The target was a nuclear transport factor 2 family protein from Pseudomonadota, possibly one domain of a longer chain. Its binding site combined helical surface with neighbouring strands and loops, and the binder was a 123-residue nanobody. All structures and outcomes described here were computed, not measured.

Target sequence: MSTARELLVEFFDCLRNLNTSVDRCVELFADDGVFEFPYLPTVGLDGRFQGKAEIRGVLELIRSNFVSFTLSKIDIHELKDGSGLFTEYHSECFVGGTERVYAQDYVSRLVVENGKIKLLREYLNVILTARALLPNGLADVPESALAMKG

Starting nanobody: QVQLQESGGGLVQAGGSLRVSCAASGRTFSLFSVAWFRQAPGKEREFLAAMSWAGRTEYGDSVRGRFTISRDYAKNSVDLQLDGLRPEDTAVYYCAASYRLIGLTRPEDYDYWGQGTQVTVSS

Co-folded model of the target and the binder:
């Protein structure tokens, strides 16, 4: 059975090769696995995707819009009981549609269950996300997202 | 994999209103930019309105102020309210969807299409 570290390394390899790896990447997740981005709702974006069909949608969005994906500064902190890990890493890509560079620093939690990703939770800087991915940057953050209580 | 289904077309008198709806399954529909186009006989598809996955809207010049695009999260649909209809609005109305973040006004920007719903406006 794959360990949390092996699953993370394979996930990163998929991200570098998404034009040919979407199916492989989806299969890293459990049938009821969750891929989520808890801070994305603060800029009006959906941030929780459960099950392989929804996870495939996220990977397809990434494949369709992000070019020349690189990952660096990878630091991995495995839990002693083997149940998962935390990782920090830097990613960078060109966003074909907005013609902007998208650079991001992540802190992520990966939970493994039966050799599959049960949870991949990605914490990110939403200002960088909005500036790179939204057509008019921060001006496109909807007022309703700003009304969320926190 | 994504299947889009339009509904709400029909026959209406000039000056009237209709609401057309585009439905899809699953939460992944929220990841799409969605647009409405129409095509009259002998013409190319015309852009009407789009809503990006972040909620920004755009309108074609011929329908600005008359048509309104909206997303209904409860129904998992993207709707187009057609007000002030004229005989020249007679066409097949198409829903389209794309994972692209921008570039939303041309038919080639969209990867998924519904089969269309007929709107006919009588004089």
């Amino acid at each position: 059975m794959s360990t949390a570290r092996e699953l993370l390394v394979e996930f990163f390899d998929c991200l570098r090769n998404l034009n040919t790896s979407v199916d492989r990447c989806v299969e890293l997740f459990a049938d009821d696995g969750v891929f989520e981005f808890p801070y994305l709702p603060t800029v009006g974006l959906d941030g929780r995707f459960q099950g392989k069909a929804e996870i495939r949608g996220v990977l397809e969005l990434i494949r369709s819009n992000f070019v020349s994906f690189t990952l660096s500064k990878i630091d991995i902190h495995e839990l002693k009981d083997g149940s998962g890990l935390f990782t920090e890493y830097h990613s960078e890509c060109f966003v074909g549609g907005t013609e902007r560079v998208y650079a991001q620093d992540y802190v992520s939690r990966l939970v493994v269950e039966n050799g599959k990703i049960k949870l991949l939770r990605e914490y990110l800087n939403v200002i960088l996300t909005a500036r790179a991915l939204l057509p008019n940057g921060l001006a496109d953050v909807p007022e309703s997202a700003l009304a969320m209580k926190g | 994999q994504v299947q889009l289904q339009e509904s709400g077309g029909g026959l209406v008198q000039a000056g009237g209103s209709l609401r057309v709806s585009c439905a899809a399954s699953g939460r992944t529909f929220s990841l799409f930019s969605v647009a409405w186009f129409r095509q009259a006989p002998g013409k190319e598809r015309e852009f009407l309105a789009a809503m990006s996955w972040a909620g920004r809207t755009e309108y074609g010049d011929s329908v600005r102020g008359r048509f309104t695009i909206s997303r209904d999260y409860a129904k998992n649909s993207v709707d187009l309210q057609l007000d002030g209809l004229r005989p020249e609005d007679t066409a097949v109305y198409y829903c389209a969807a794309s994972y692209r973040l921008i570039g939303l006004t041309r038919p080639e920007d969209y990867d998924y299409w519904g089969q269309g719903t007929q709107v006919t406006v009588s004089s």

Residues were numbered sequentially along each chain, without an antibody numbering scheme. The site included a largely nonpolar patch of Phe49, Gly57, Val58 and Leu61, the acids Asp46, Glu54, Glu60 and Asp140, and a region around Asn65 and Leu133. The nanobody reached it with all three binding loops, CDR1, CDR2 and CDR3.

## Leu31 to Met

Mutating leucine 31 to methionine in CDR1 sharply decreased predicted affinity. The leucine had rested against the target's Phe49, Gly57, Val58 and Leu61, whereas the mutant could not be placed reliably. Methionine is also hydrophobic, but its flexible, unbranched chain may have suited this patch less well.

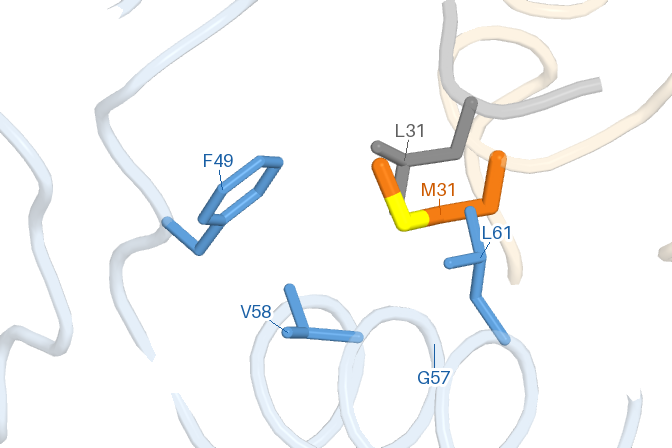
Leucine 31 to methionine beside Phe49, Gly57, Val58 and Leu61, with the old side chain gray, the new one orange and target residues blue. Here and below, any dashes link polar atoms that lie close in one sampled model; the description keeps to bonds found in a majority of the models.

## Tyr99 to His

The mutant changing tyrosine 99 to histidine in CDR3 ranked far lower. Tyrosine had lain across the target's Gly57, Glu60 and Leu61, with a backbone hydrogen bond to Asn65. No dependable binding geometry emerged for histidine, whose smaller, more polar ring probably covered this helix poorly.

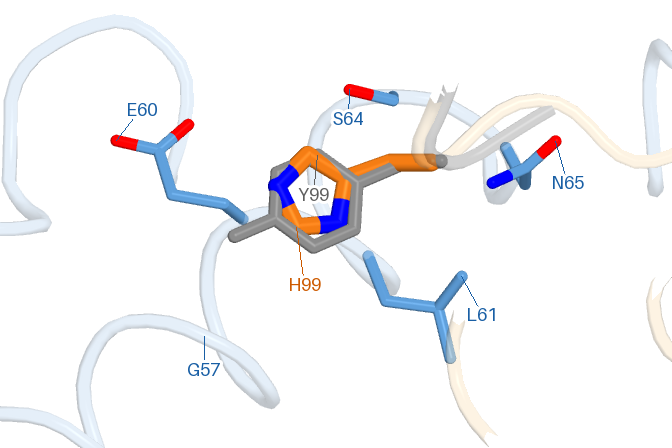
Tyrosine 99 to histidine, with target Gly57, Glu60, Leu61, Ser64 and Asn65.

## Ser30 to Asn

Predicted affinity decreased when serine 30 in CDR1 was changed to asparagine. The serine had formed a hydrogen bond with the target's Asp46. The mutant's placement was uncertain, but a longer side chain may have been unable to reproduce that close fit.

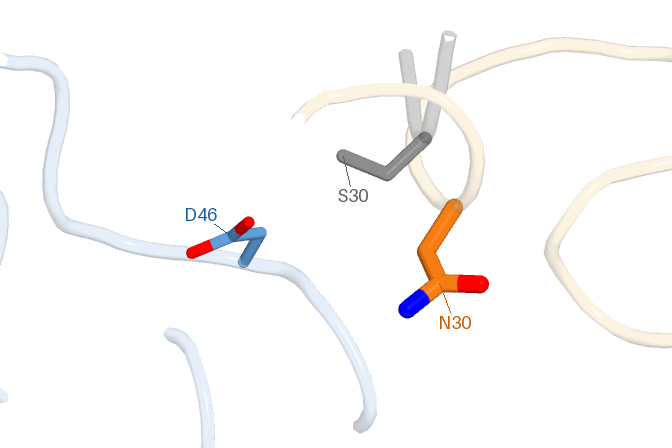
Serine 30 to asparagine, with target Asp46.

## Thr28 to Arg

Changing threonine 28 to arginine in CDR1 increased predicted affinity. Threonine had simply touched the target's Glu54. Arginine kept that contact and added salt bridges to both Asp46 and Glu54, suggesting that a long, positive side chain suited this acidic edge. This mutant became the best design so far.

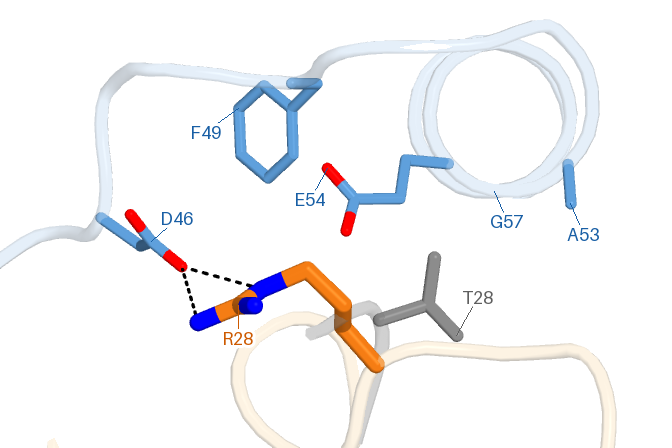
Threonine 28 to arginine, with target Asp46, Phe49, Ala53, Glu54 and Gly57.

## Arg27 to Thr

The mutation of arginine 27 to threonine, also in CDR1, ranked higher. The arginine had pressed against the target's Arg56, bringing two positive charges together, whereas threonine made no lasting contact. Relief of that repulsion probably outweighed the loss of the salt bridge between the binder's Arg28 and target Glu54. Thr27 was carried forward alongside Arg28.

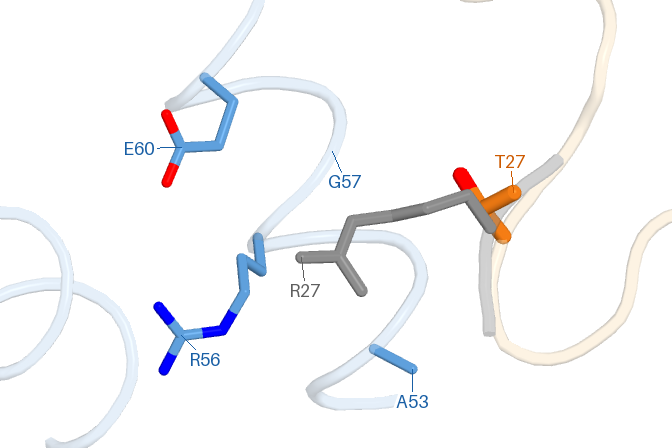
Arginine 27 to threonine, with target Ala53, Arg56, Gly57 and Glu60.

## Leu31 to Met with Thr27 and Arg28

On this background, leucine 31 to methionine decreased predicted affinity. Methionine touched the same four target residues as leucine, and the binder's Arg28 regained its salt bridge to Glu54. The contacts therefore did not explain the decline.

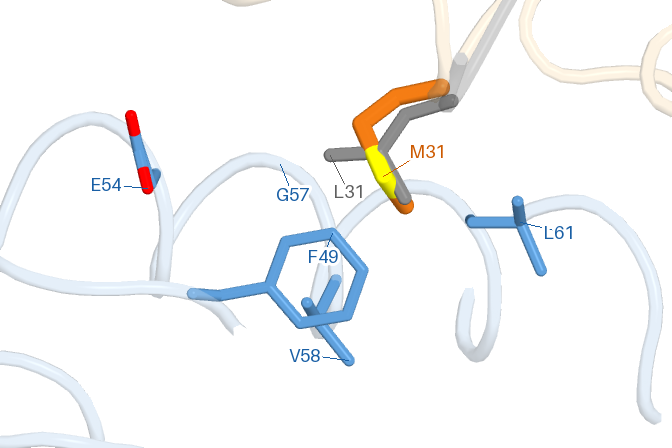
Leucine 31 to methionine, with target Phe49, Glu54, Gly57, Val58 and Leu61.

## Leu101 to Ile

With leucine 101 changed to isoleucine in CDR3, predicted affinity increased. Both residues lay against the target's Leu61, Asn65 and Leu133 and made a backbone hydrogen bond to Asn65. The unchanged contacts offered no explanation, although branching nearer the backbone might have steadied the loop. Ile101 joined the best design so far.

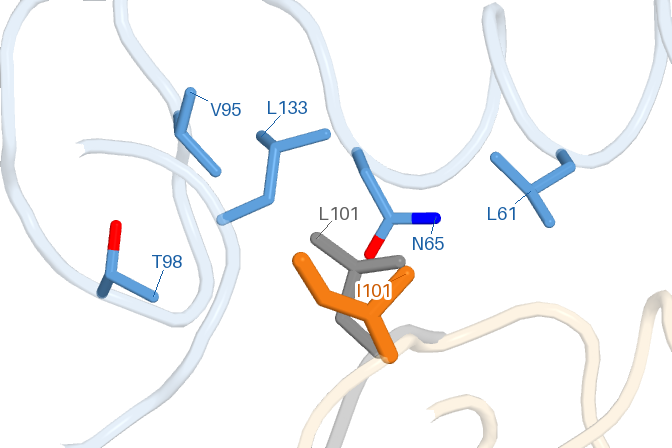
Leucine 101 to isoleucine, with target Leu61, Asn65, Val95, Thr98 and Leu133.

## Leu31 to Met with Ile101

Introduced into the updated design, leucine 31 to methionine ranked lower. The target partners were again Phe49, Gly57, Val58 and Leu61 for either residue. Methionine had now trailed leucine on three backgrounds, which hinted that shape mattered as well as hydrophobicity.

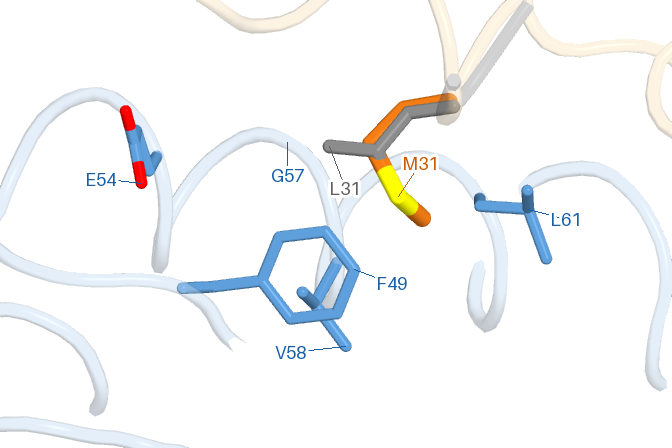
Leucine 31 to methionine, with target Phe49, Glu54, Gly57, Val58 and Leu61.

## Thr27 to Arg

Reverting threonine 27 to arginine lowered predicted affinity. A position with no stable contact once more held a positive charge against the target's Arg56, and a new contact between the binder's Ile102 and target Pro135 did not compensate. The exchange had thus pointed to charge repulsion in both directions.

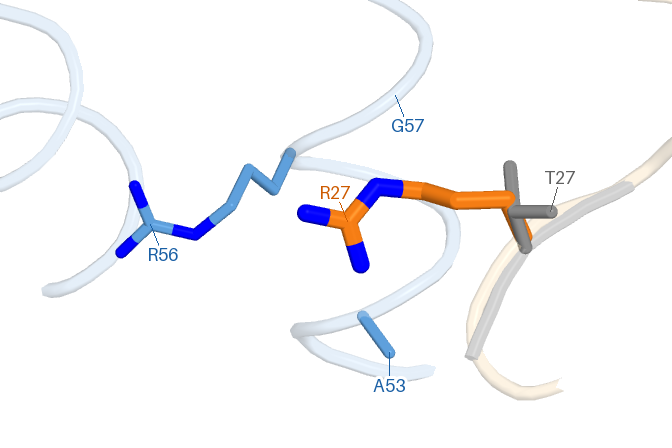
Threonine 27 to arginine, with target Ala53, Arg56 and Gly57.

## Ser30 to Lys

The serine 30 to lysine mutant ranked much lower. In place of serine's hydrogen bond to target Asp46, lysine formed salt bridges with Asp46 and Glu54, touched Phe49 and hydrogen bonded to the backbone of Arg48. However, the binder's Arg28 lost its own bridge to Asp46, and contacts shifted in CDR2 and CDR3. As with asparagine, extra length may have disturbed a close fit, and lysine may also have competed with Arg28.

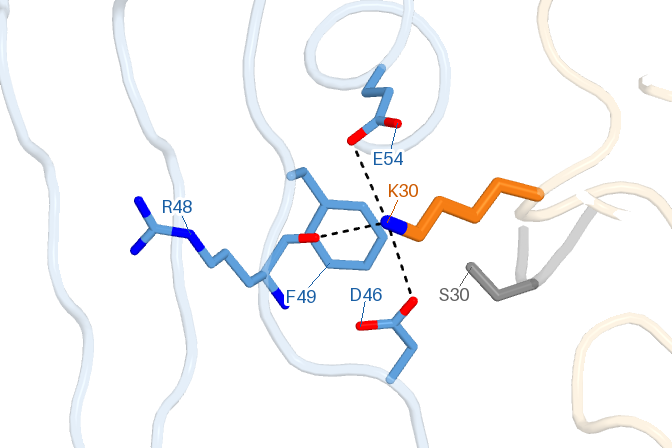
Serine 30 to lysine, with target Asp46, Arg48, Phe49 and Glu54.

## Gly26 to Tyr

Predicted affinity fell on mutating glycine 26 to tyrosine in CDR1. Either residue only grazed the target's Ala53, while farther away the binder's Ile102 gained a contact with Thr98. These contacts left the result unexplained, though the loop may have needed glycine's backbone freedom.

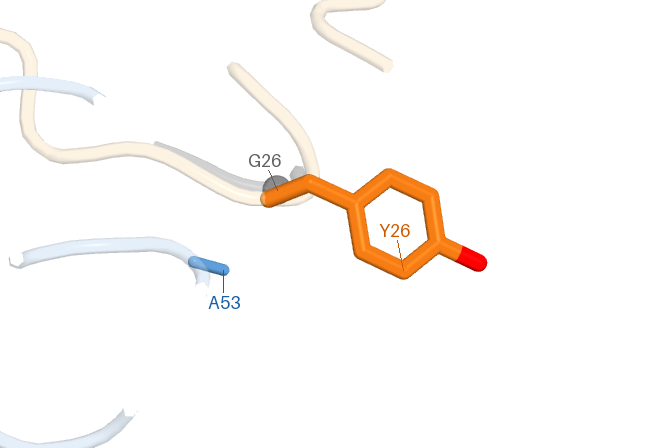
Glycine 26 to tyrosine, with target Ala53.

## Arg28 to Thr

Returning arginine 28 to threonine caused a large decrease in predicted affinity. Arginine had formed a salt bridge with target Asp46 and leaned on Glu54, and without it the complex could not be modelled with confidence. This supported the inference that its charge and reach helped anchor CDR1.

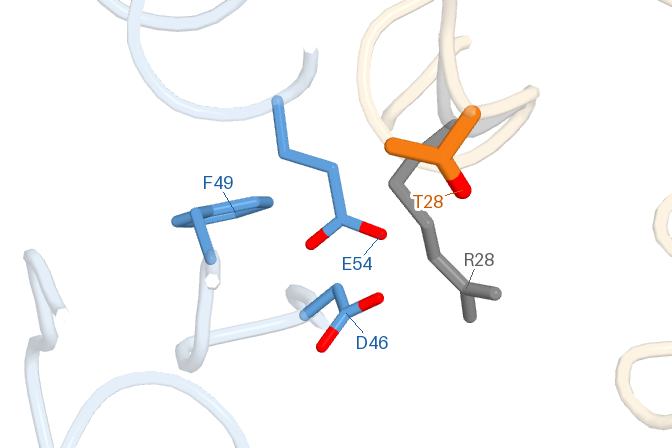
Arginine 28 to threonine, with target Asp46, Phe49 and Glu54.

## Ile101 to Tyr

Mutating isoleucine 101 to tyrosine gave a design that ranked far lower. Tyrosine still touched the target's Asn65, but traded Leu61 and Leu133 for Val95 and Thr98 and lost the backbone hydrogen bond. The binder's Trp53 also lost contact with target Leu45. The ring was probably too bulky for the space that leucine and isoleucine had filled.

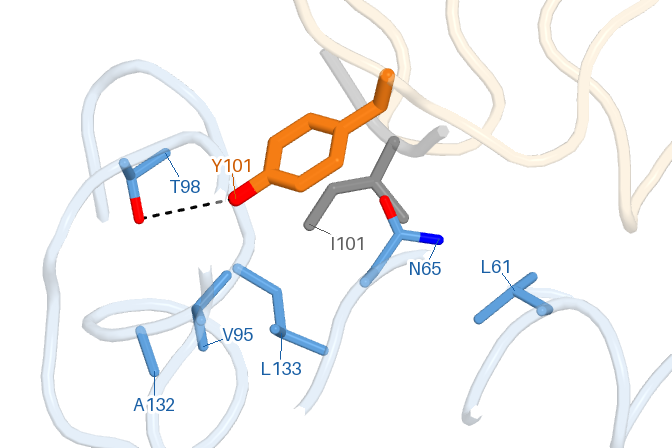
Isoleucine 101 to tyrosine, with target Leu61, Asn65, Val95, Thr98, Ala132 and Leu133.

## Tyr99 to Arg

Predicted affinity decreased steeply with tyrosine 99 to arginine. Arginine kept the backbone hydrogen bond to target Asn65 and gained a salt bridge to Glu60, but no longer covered Gly57 or Leu61. Together with the histidine result, this suggested that a broad aromatic face was worth more here than a charge pair.

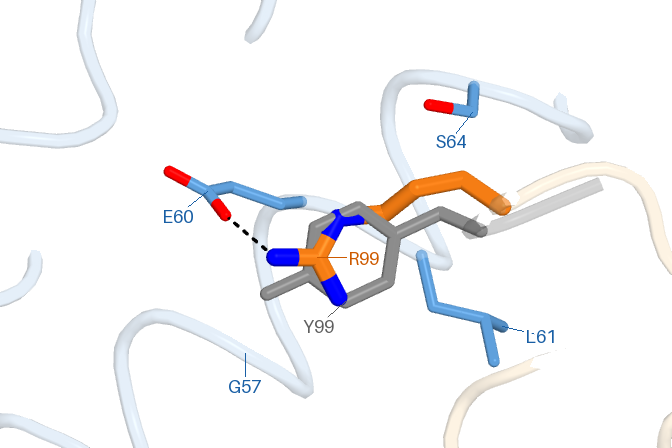
Tyrosine 99 to arginine, with target Gly57, Glu60, Leu61 and Ser64.

## Trp53 to Phe

The change of tryptophan 53 to phenylalanine in CDR2 ranked lower. Tryptophan had spanned the target's Leu45, Leu61 and Leu133, while phenylalanine reached only the first two. A single ring was apparently too small to cover this hydrophobic surface.

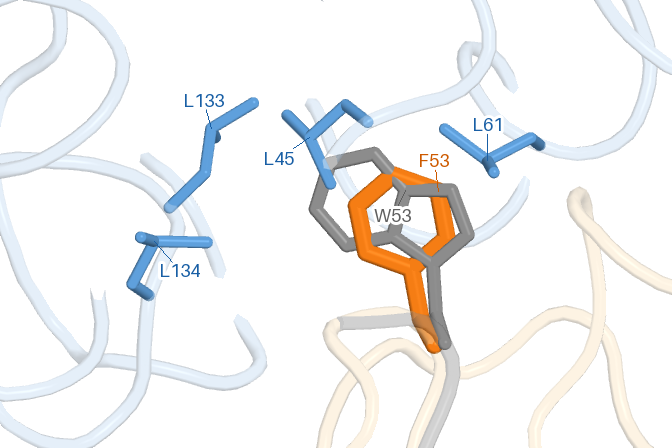
Tryptophan 53 to phenylalanine, with target Leu45, Leu61, Leu133 and Leu134.

## Leu31 to Ala

Shortening leucine 31 to alanine greatly decreased predicted affinity. No trustworthy model of the complex was obtained. A lone methyl group presumably left unfilled the space that leucine had occupied among target Phe49, Gly57, Val58 and Leu61.

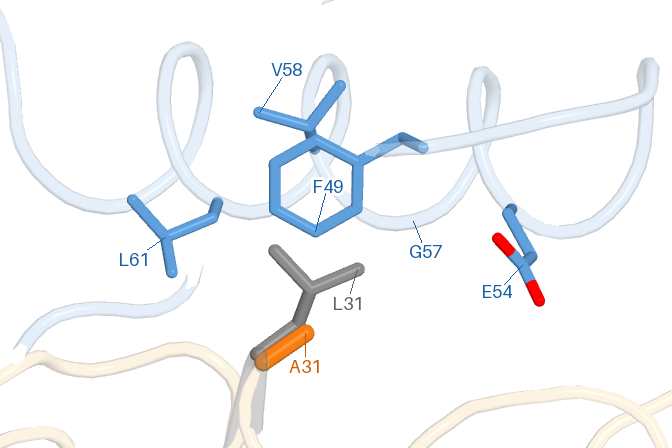
Leucine 31 to alanine, with target Phe49, Glu54, Gly57, Val58 and Leu61.

## Ile101 to Glu

The isoleucine 101 to glutamate mutant ranked far below the best design so far. Glutamate retained the backbone hydrogen bond to target Asn65, but left Leu61 and Leu133 for Gly97. The binder's Trp53 also exchanged Leu45 and Leu133 for Asn65 and Phe66. A charge was probably unwelcome between the target's leucines, and the hydrogen bond alone was not enough.

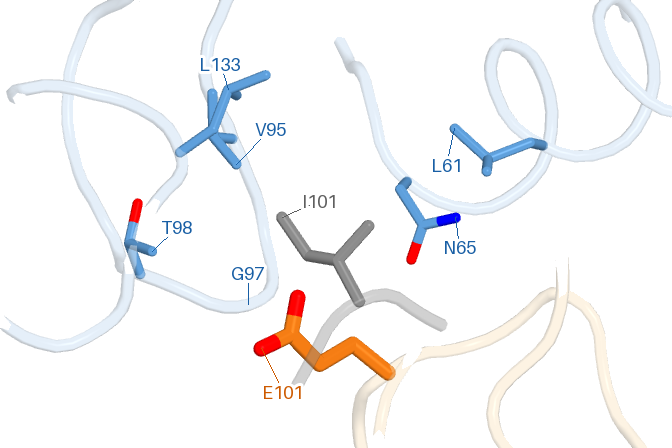
Isoleucine 101 to glutamate, with target Leu61, Asn65, Val95, Gly97, Thr98 and Leu133.

## The resulting design

The best design overall carried arginine 27 to threonine, threonine 28 to arginine and leucine 101 to isoleucine. It ranked far higher than the starting nanobody, and its interface was predicted with confidence.

Final nanobody: QVQLQESGGGLVQAGGSLRVSCAASGTRFSLFSVAWFRQAPGKEREFLAAMSWAGRTEYGDSVRGRFTISRDYAKNSVDLQLDGLRPEDTAVYYCAASYRIIGLTRPEDYDYWGQGTQVTVSS

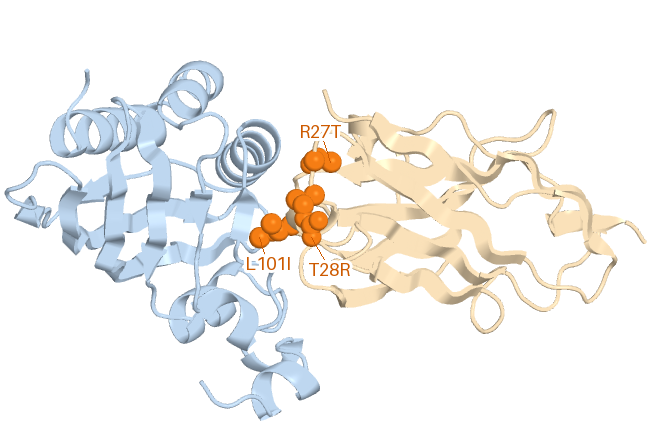
The final complex, with the target pale blue, the binder pale orange and the side chains that differ from the start as orange spheres.

The predictions favored a closely fitted hydrophobic centre around the target's Leu61. On the binder, this meant branched Leu31 against Phe49 and Val58, large Trp53 spanning Leu45 to Leu133, aromatic Tyr99 across Gly57, and compact Ile101 beside Leu133. The backbones of Tyr99 and Ile101 both hydrogen bonded to target Asn65.

At the edge, the models favored a positive Arg28 and a small, hydrogen-bonding Ser30 facing target Asp46, with neutral Thr27 and flexible Gly26 nearby. The binder's Arg56 paired with target Asp140 and its Ile102 touched Gly97, although neither was varied. The predictions argued against a positive charge at position 27, longer side chains at 30, methionine or alanine at 31, a smaller ring at 53, histidine or arginine at 99, and a bulky ring or an acid at 101. New salt bridges were not favored when they came at the cost of existing packing or charge pairs.